# Fitting an antibody to the strands of FabZ

A glutamate on an exposed strand of FabZ meets three consecutive residues of this antibody's CDR-H3 loop, amid a surface of mixed charges and small hydrophobic patches. The target is the 3-hydroxyacyl-[acyl-carrier-protein] dehydratase FabZ of Geotalea uraniireducens, and the binder is an Fv.

Target sequence: MDINEIMKILPHRFPFLMVDRIVEMEPGKRCVGLKNVTINEPFFQGHFPGHPVMPGVLIVEAMAQVAGIMAYLASDDETRKKVSYFMAIDNAKFRKPVFPGDQLRIEVETIFSRRGIWSVAGKAYVDGVLATEAELKATFAEKAK

Starting design: VH: QVQLQESGPGLVKPSETLSLTCTVSGFPLGQHSWHWVRQAPGKGLEWLGVIYGDGSTSYNTPFTSRLTISVDTSKNQFSLKLSSVTAADTAVYYCARITFRMDVHWGQGTLVTVSS VL: EIVLTQSPDFQSVTPKEKVTITCRASQSVDKRLHWYQQKPDQSPKLLIKHANQLESGIPSRFSGSGSGTDFTLTINSLEAEDAATYYCQQNENYPYTFGQGTKLEIK

Structure prediction before any mutation:
Amino acid sequence: MDINEIMKILPHRFPFLMVDRIVEMEPGKRCVGLKNVTINEPFFQGHFPGHPVMPGVLIVEAMAQVAGIMAYLASDDETRKKVSYFMAIDNAKFRKPVFPGDQLRIEVETIFSRRGIWSVAGKAYVDGVLATEAELKATFAEKAK
Amino acid sequence: QVQLQESGPGLVKPSETLSLTCTVSGFPLGQHSWHWVRQAPGKGLEWLGVIYGDGSTSYNTPFTSRLTISVDTSKNQFSLKLSSVTAADTAVYYCARITFRMDVHWGQGTLVTVSS
Amino acid sequence: EIVLTQSPDFQSVTPKEKVTITCRASQSVDKRLHWYQQKPDQSPKLLIKHANQLESGIPSRFSGSGSGTDFTLTINSLEAEDAATYYCQQNENYPYTFGQGTKLEIK
């Protein structure tokens, strides 16, 4: 799944769209995505001058985007018209810093899904070494006016 | 019911290429990840590598120069090629599916002997 | 690469006794340590996942404990069918790695 297909599913756009490609998809069960971390990322302007490191919270955001694609493809047409809102981020661990030149391999697997609530385990790797993990909980709800 | 079955020659000559195929039934192969593991006679299990649904791979370090894992979605098969084999490559080869939440499926294994 | 070291390599055990097998990781694997049973000419069979979660269909005499670097597989009241080789495996990092194995024999 390339970026053009991803943009048909996710509403996110530059500079907040993180996921570049989906390389594994089992709707509602498992998904693997790729994020190329480059020196041109807007967040490196402030994080940090002279020492570019990807903010850990944005790695978690990238996990949520991969999980969002997985959940969207398992959802009916009515749910697909809704937006997702974070309910919780649990057990987040940042084990290794992520730098320009790294590629994040982001693996997500569903813990449970009930009544529009999704609980998802996420792991982000650089060169096969776990960099970040978290448990994400999100809900689909009507777009706020 | 995911089932994996290894097939290929049981005997390979030194310096040649070991080639195996895993046939997947009861589950579509495309867009998923698949693993190879081996076990030398009387020895422990050794993870060889994984192929993802887009054809990208990750190999165990000692094998990066000799190992190729590939997918043929038309036959619902994935394969292993190990070049320049020696007697040390004699093993039972398993294909498997392993996820980080441990949704796990193993093939039955096939013995490959490297001998003149 | 994460090295897993099992102890003992071999154990001869009387039926109905308690058996303990240990696995030590060269670095933390959190709870990403899993236990397999393998009988001759068979594929590995998952017993325990995530250190302490019993896989469906596995007898309750099997249990697992530990976190970080030190893990234990316990068989309460060993049965004759439990004669096998046991492996620990980690999936915290790639490459996945296995312990060298612990062979259990009856008597």
């Amino acid at each position: 799944m390339d970026i053009n297909e991803i943009m048909k599913i996710l509403p996110h756009r530059f500079p907040f769209l993180m996921v570049d490609r989906i390389v594994e998809m089992e709707p509602g069960k498992r998904c693997v995505g790729l994020k190329n971390v480059t020196i041109n990322e807007p967040f490196f302007q402030g994080h940090f001058p002279g020492h570019p490191v990807m903010p850990g919270v944005l790695i978690v955001e990238a996990m949520a985007q991969v999980a969002g694609i997985m959940a969207y493809l398992a959802s009916d047409d009515e749910t697909r018209k809704k937006v997702s809102y974070f309910m919780a981020i649990d057990n987040a661990k940042f084990r290794k810093p992520v730098f320009p030149g790294d590629q994040l391999r982001i693996e997500v697997e569903t813990i449970f899904s009930r009544r529009g609530i999704w609980s998802v385990a996420g792991k982000a790797y650089v060169d096969g070494v776990l960099a970040t993990e978290a448990e994400l909980k999100a809900t689909f709800a009507e777009k706020a006016k | 019911q995911v089932q994996l079955q290894e097939s290929g020659p049981g005997l390979v000559k030194p310096s040649e290429t070991l080639s195996l195929t895993c046939t997947v039934s009861g589950f579509p192969l495309g867009q998923h990840s698949w693993h190879w593991v081996r076990q030398a006679p009387g020895k422990g299990l050794e993870w060889l590598g994984v192929i993802y649904g887009d054809g990208s791979t990750s190999y165990n370090t000692p094998f990066t120069s000799r190992l190729t894992i590939s997918v043929d979605t038309s036959k619902n098969q994935f394969s292993l090629k190990l070049s320049s084999v020696t007697a040390a490559d004699t093993a039972v080869y398993y294909c498997a599916r392993i996820t980080f939440r441990m949704d796990v499926h193993w093939g039955q294994g096939t013995l490959v002997t490297v001998s003149s | 690469e994460i090295v897993l070291t099992q102890s003992p390599d071999f154990q001869s055990v009387t039926p109905k006794e308690k058996v303990t097998i240990t696995c030590r990781a060269s670095q933390s694997v959190d709870k990403r340590l899993h236990w397999y049973q393998q009988k001759p000419d068979q594929s590995p069979k998952l017993l325990i996942k995530h250190a302490n979660q019993l896989e469906s269909g596995i007898p309750s005499r099997f249990s697992g404990s530990g976190s970080g670097t030190d893990f234990t597989l316990t068989i309460n009241s060993l049965e004759a069918e439990d004669a096998a080789t046991y492996y620990c495996q980690q999936n915290e990092n790639y490459p996945y790695t296995f312990g060298q194995g612990t062979k259990l024999e009856i008597k």

All structures and outcomes here are computed, not measured. Numbering runs sequentially along each chain. Antibody residues are marked VH or VL, and unmarked ones belong to FabZ. Each mutant is built from and compared with the current lead, initially the starting design.

## VL Arg32Asp and VL Glu92Leu

Q: VL Arg32 pairs with Glu133 but lies near Arg95 and Lys123, while VL Glu92 pairs with Arg95 but lies near Glu133. What happens when they become aspartate and leucine?

A: The pair is predicted to be helpful and becomes the current lead. VL Asp32 forms a salt bridge with Lys123, and VL Leu92 rests against Leu130. Less repulsion and added hydrophobic contact may both contribute.

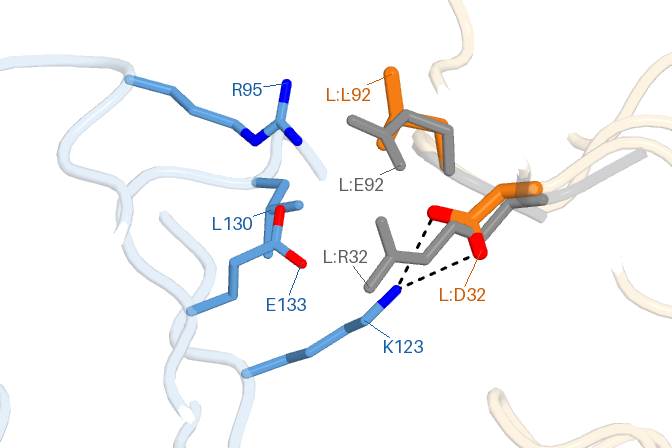
VL Arg32Asp and VL Glu92Leu with Arg95, Lys123, Leu130 and Glu133, showing old side chains in gray, new ones in orange and the target in blue. Dashes in these pictures mark polar contacts in a single prediction; the description keeps to bonds found in a majority of the models.

## VH Tyr52Phe and VH Ser58Leu

Q: VH Tyr52 lies against Arg105, and VH Ser58 has no lasting target contact. How do phenylalanine and leucine fare?

A: They are predicted to be very harmful. The antibody cannot be placed reliably, so contacts offer no explanation.

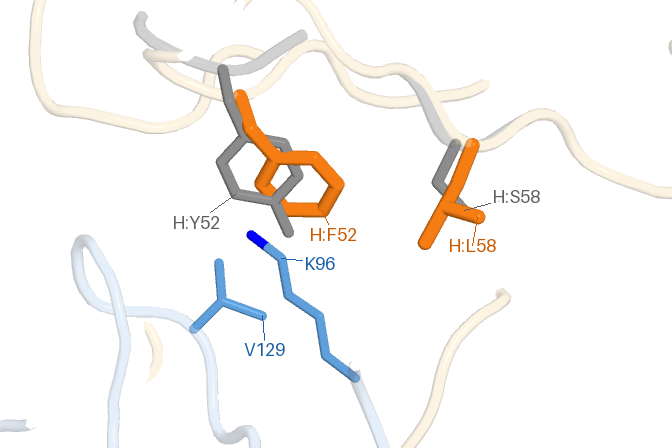
VH Tyr52Phe and VH Ser58Leu with Lys96 and Val129, the lead overlaid on the mutant's pose.

## VH His32Tyr and VH Arg101Leu

Q: VH His32 grazes Glu24, while VH Arg101 touches Glu109 and Ile111 and hydrogen-bonds to Glu109 through its backbone. What do tyrosine and leucine do here?

A: This mutant is predicted to be harmful. VH Tyr32 meets Glu26, and VH Leu101 keeps Glu109 but loses Ile111. That loss may matter, though neither change is isolated.

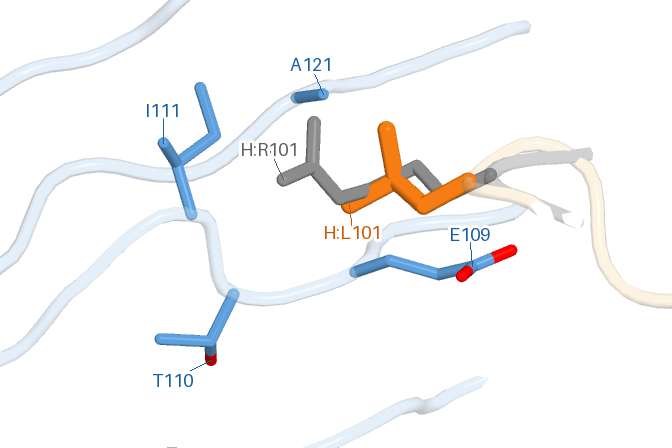
VH Arg101Leu with Glu109, Thr110, Ile111 and Ala121.

## VH Ser33Arg

Q: The backbone of VH Ser33 hydrogen-bonds to Glu24. Does arginine suit this spot?

A: It is predicted to be harmful. VH Arg33 makes salt bridges with Glu24 and Glu107, but losing the backbone bond and approaching positive Arg30 probably outweighs them.

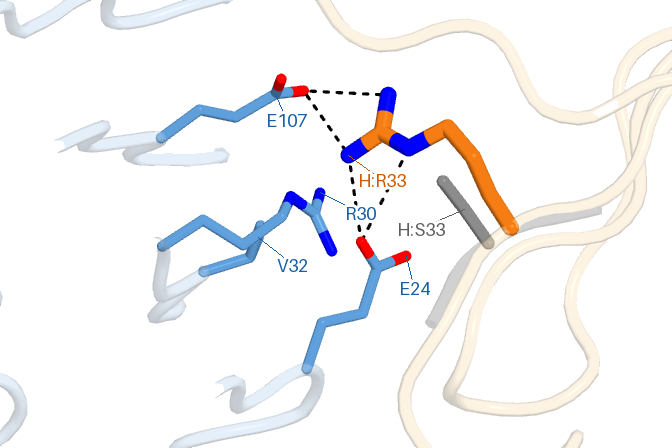
VH Ser33Arg with Glu24, Arg30 and Glu107.

## VH His32Arg, VH Tyr52Gln and VL Asn93Gln

Q: VH His32 brushes Glu24, VH Tyr52 meets Arg105, and VL Asn93 touches Val129 while bonding to the Leu130 backbone. What if they become arginine and two glutamines?

A: Together they are predicted to be severely harmful. With no dependable binding geometry, the cause stays open.

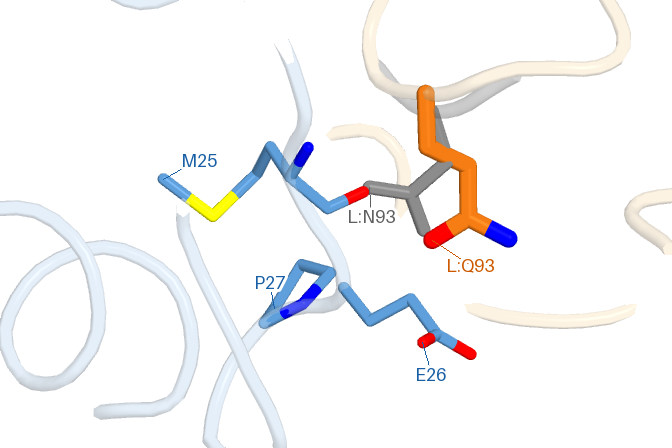
VL Asn93Gln with Met25, Glu26 and Pro27, the lead overlaid on the mutant's pose.

## VL Asp30Met

Q: VL Asp30 forms salt bridges with Lys93 and Arg95, close to negative Glu133. How does neutral methionine compare?

A: This single change is predicted to be very harmful. VL Met30 leans on Arg95, but both bridges vanish, suggesting that they are worth much more than relief from Glu133.

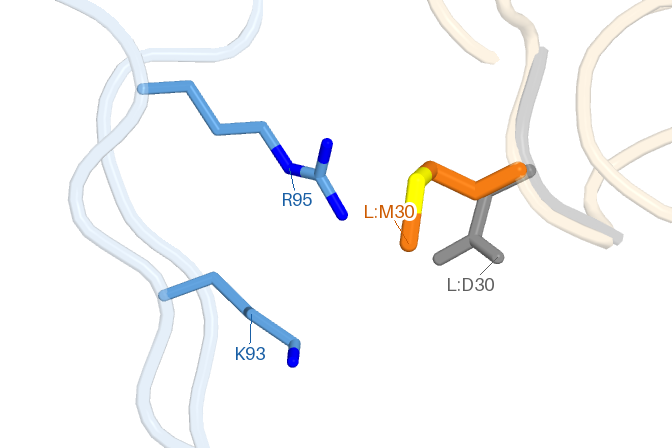
VL Asp30Met with Lys93 and Arg95.

## VL Leu92Val

Q: VL Leu92 sits against Leu130. What does the smaller valine do?

A: Valine is predicted to be harmful. It still touches Leu130, perhaps less snugly. Elsewhere, VH Arg101 loses its backbone bond to Glu109.

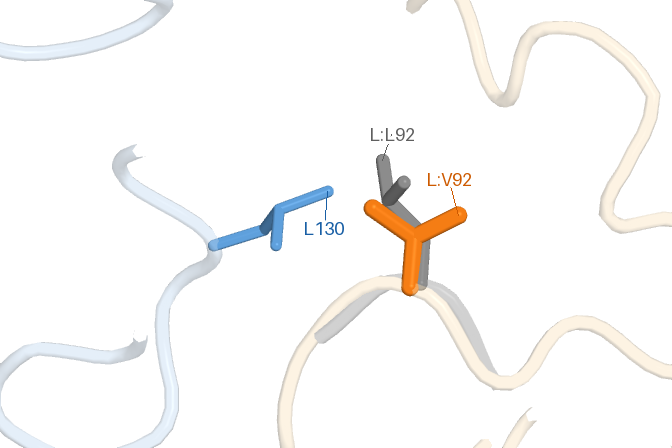
VL Leu92Val with Leu130.

## VH Gln31Leu, VH His32Tyr and VH Ser56Asp

Q: VH Gln31 contacts Met25, VH His32 skims Glu24, and VH Ser56 hydrogen-bonds to Arg105. What follows from leucine, tyrosine and aspartate?

A: The trio is predicted to be highly harmful, and its placement is too uncertain to show why.

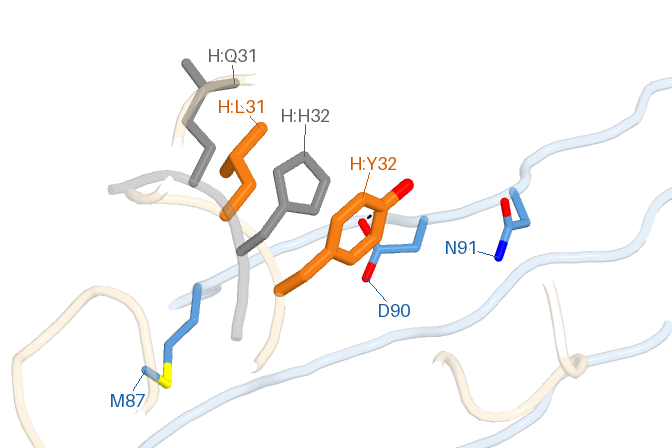
VH Gln31Leu and VH His32Tyr with Met87, Asp90 and Asn91, the lead overlaid on the mutant's pose.

## VH Phe27His and VH Gln31Lys

Q: VH Phe27 rests on Glu26, and VH Gln31 on Met25. Can histidine and lysine take their places?

A: The exchange is predicted to be very harmful. No reliable complex emerges, and either change could be responsible.

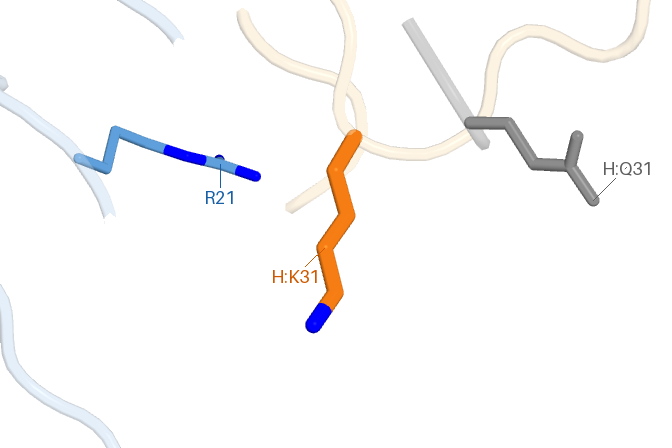
VH Gln31Lys with Arg21, the lead overlaid on the mutant's pose.

## VH Tyr52Glu, VH Asp54Tyr and VL Tyr94Leu

Q: VH Tyr52 touches Arg105, VH Asp54 pairs with Arg21 and touches Val23, and VL Tyr94 holds Gly128 backbone to backbone. How do glutamate, tyrosine and leucine perform?

A: They are predicted to be harmful. VH Glu52 gains a salt bridge with Arg105, VH Tyr54 lies against Arg21 and Val23, and VL Leu94 retains Gly128. The lost Arg21 bridge may contribute, as may the lost bond from VH Ser33 to Glu24.

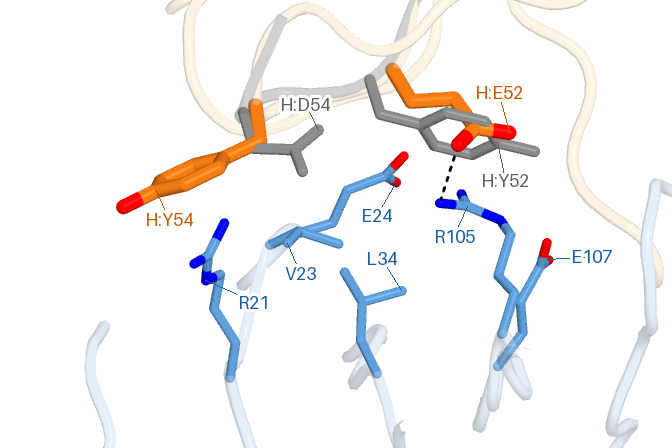
VH Tyr52Glu and VH Asp54Tyr with Arg21, Val23 and Arg105.

## VH His32Leu, VH Thr99Trp and VL Tyr94Asn

Q: VH His32 just reaches Glu24, VH Thr99 hydrogen-bonds to Glu109, and VL Tyr94 holds Gly128. What about leucine, tryptophan and asparagine?

A: This set is predicted to be severely harmful, leaving the docking uncertain. Tryptophan might crowd the Glu109 region, but the other changes could also be responsible.

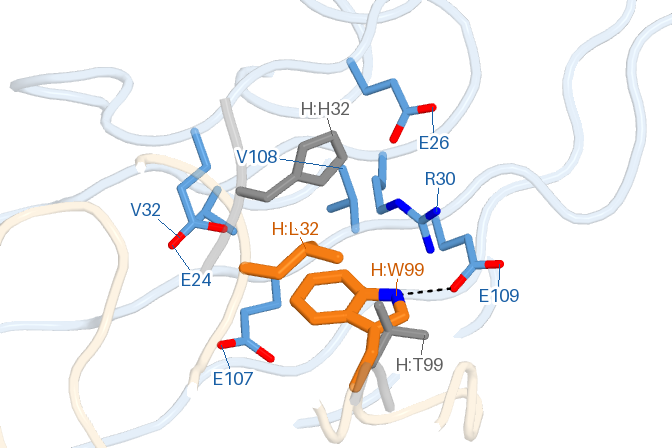
VH Thr99Trp and VH His32Leu with Glu24, Glu26, Arg30 and Glu109.

## VH Ser33Thr

Q: VH Ser33 bonds to Glu24 through its backbone. Does threonine's extra methyl group matter?

A: It is predicted to be harmless, with no clear gain, so the current lead stays. VH Thr33 keeps the backbone bond and also offers Glu24 its hydroxyl. A small polar residue seems to fit where arginine does not.

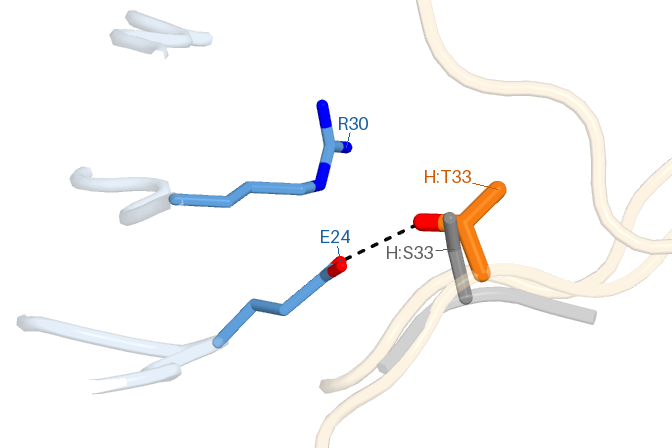
VH Ser33Thr with Glu24 and Arg30.

## VH His32Lys, VH Thr99Asn and VL Asn93Leu

Q: VH His32 grazes Glu24, VH Thr99 bonds to Glu109, and VL Asn93 bonds to the Leu130 backbone. What do lysine, asparagine and leucine bring?

A: The combination is predicted to be very harmful and yields no trustworthy arrangement. One possible cause is that leucine cannot make the side-chain hydrogen bond of VL Asn93.

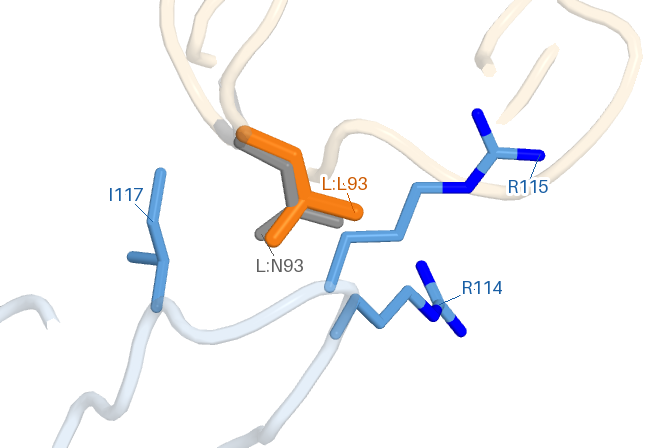
VL Asn93Leu with Arg114, Arg115 and Ile117, the lead overlaid on the mutant's pose.

## VH Gln31Asp and VL Leu92Phe

Q: VH Gln31 touches Met25, and VL Leu92 touches Leu130. How do aspartate and phenylalanine compare?

A: They are predicted to be highly harmful. The antibody's position is unresolved, so the effects of charge and bulk cannot be traced.

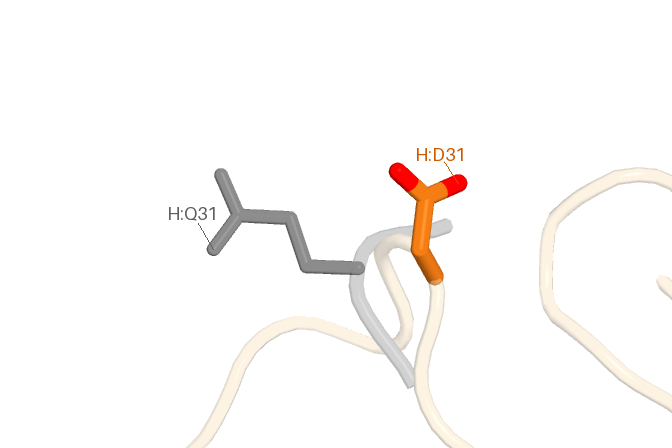
VH Gln31Asp, the lead overlaid on the mutant's pose, with no target residue near enough to draw.

## VH Gln31Tyr and VH His32Tyr

Q: VH Gln31 rests on Met25, and VH His32 brushes Glu24. Is there room for two tyrosines?

A: The pair is predicted to be harmless but no better, and is not kept. VH Tyr31 touches Met25 and bonds to it backbone to backbone, while VH Tyr32 takes over Glu26 from VH Phe27. Gains and losses appear to balance.

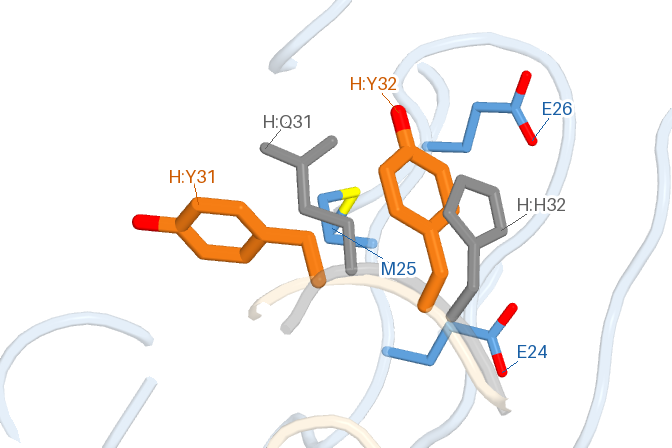
VH Gln31Tyr and VH His32Tyr with Glu24, Met25 and Glu26.

## VH Tyr52Phe, VH Ser58Leu and VH Arg101Met

Q: VH Tyr52 meets Arg105, VH Ser58 lacks a regular partner, and VH Arg101 contacts Glu109 and Ile111. What if methionine joins the earlier phenylalanine and leucine?

A: This mutant is predicted to be helpful, and all three changes enter the current lead. VH Phe52 stays on Arg105, VH Leu58 grazes Gly128, and VH Met101 preserves the arginine's contacts.

Because the other two changes fare badly without it, methionine makes the difference in this background, though its effect alone is unknown. Its flexible, unbranched chain may let it reach Ile111, which VH Leu101 misses.

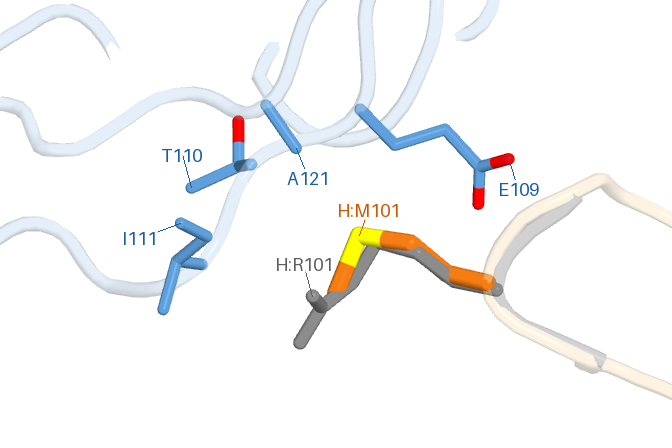
VH Arg101Met with Glu109, Thr110, Ile111 and Ala121.

## VH Gly55Arg

Q: VH Gly55 makes no sustained contact with FabZ. What does a long, positive side chain do there?

A: Arginine is predicted to be harmless, leaving the current lead in place. It finds no target partner either, which probably explains the tie.

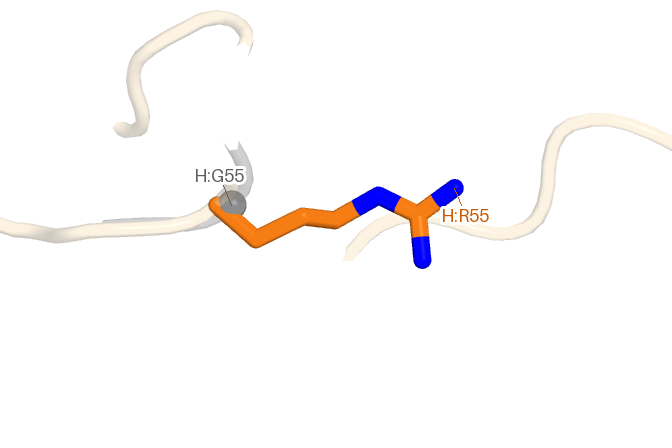
VH Gly55Arg, with no target residue near enough to draw.

## VH Gln31Asn, VL Val29Ile and VL Lys31Gln

Q: VH Gln31 now shares a backbone hydrogen bond with Met25, while VL Val29 and VL Lys31 lack stable target contacts. Do asparagine, isoleucine and glutamine shift the balance?

A: They are predicted to be harmless, roughly matching the current lead, and are not carried forward. VH Asn31 keeps the bond, plausibly because it needs only the backbone, and the other two remain unengaged.

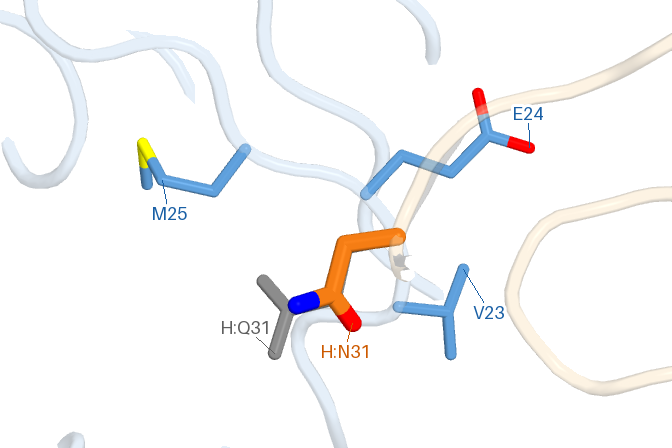
VH Gln31Asn with Val23, Glu24 and Met25.

## VH Leu29Val

Q: VH Leu29 has no persistent contact with the target. What comes of shortening it to valine?

A: The change is predicted to be helpful and is kept. VH Val29 does not engage FabZ either, but the side chains of VH Gln31 and VH Ser33 gain hydrogen bonds to the Met25 backbone and Glu24, respectively. Valine may subtly reposition CDR-H1.

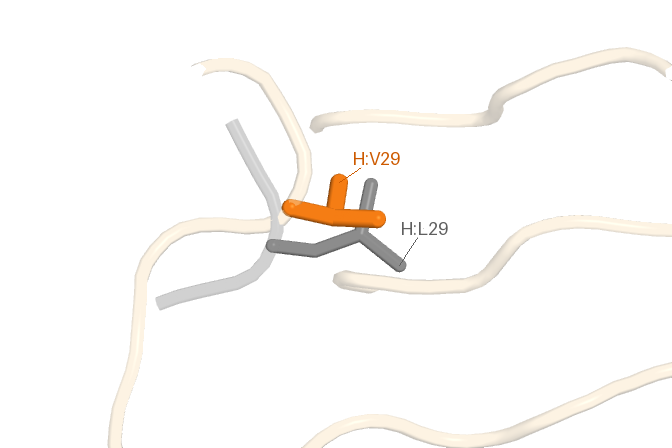
VH Leu29Val, with no target residue near enough to draw.

## The resulting design

The VH Leu29Val mutant is the best overall and is predicted to be far better than the start. It also carries VH Tyr52Phe, VH Ser58Leu, VH Arg101Met, VL Arg32Asp and VL Glu92Leu, and its interface is modelled with confidence.

Final sequence: VH: QVQLQESGPGLVKPSETLSLTCTVSGFPVGQHSWHWVRQAPGKGLEWLGVIFGDGSTLYNTPFTSRLTISVDTSKNQFSLKLSSVTAADTAVYYCARITFMMDVHWGQGTLVTVSS VL: EIVLTQSPDFQSVTPKEKVTITCRASQSVDKDLHWYQQKPDQSPKLLIKHANQLESGIPSRFSGSGSGTDFTLTINSLEAEDAATYYCQQNLNYPYTFGQGTKLEIK

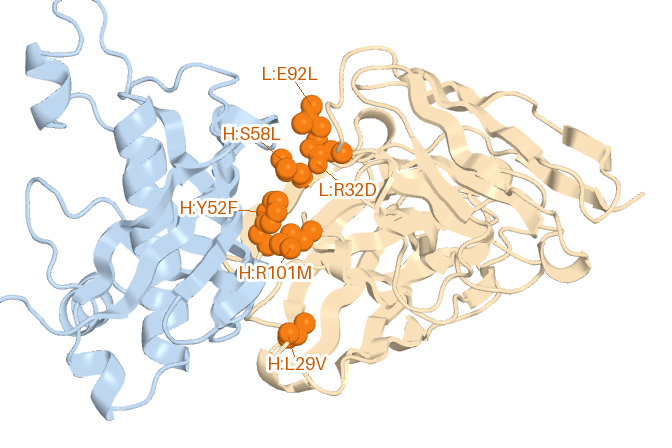
The whole final complex, with FabZ pale blue, the antibody pale orange and side chains that differ from the start as orange spheres.

## What FabZ wants from a binder

At the center, the predictions favor a CDR-H3 that holds Glu109 through the hydroxyl of VH Thr99 and the backbones of VH Phe100 and VH Met101. The phenylalanine, never varied, spans the strands bearing Glu107 and Lys123, while the long, flexible methionine reaches Ile111.

On the light chain, they favor acidic VL Asp30 and VL Asp32 facing Lys93, Arg95 and Lys123, with VL Leu92 against Leu130. VL Asn93 and VL Tyr94 supply hydrogen bonds to the target's backbone.

Across the other heavy-chain loops, they favor serine or threonine at VH 33 beside Glu24, valine at VH 29, and VH Phe52, VH Asp54 and VH Ser56 around Arg105.

The predictions argue against removing the charge at VL 30, shrinking VL 92 to valine, placing arginine at VH 33, or combining VH Phe52 and VH Leu58 without VH Met101. Mutants that alter VH Thr99 or VL Asn93 also fare badly, though always alongside other changes, so keeping those hydrogen bonds is the cautious choice.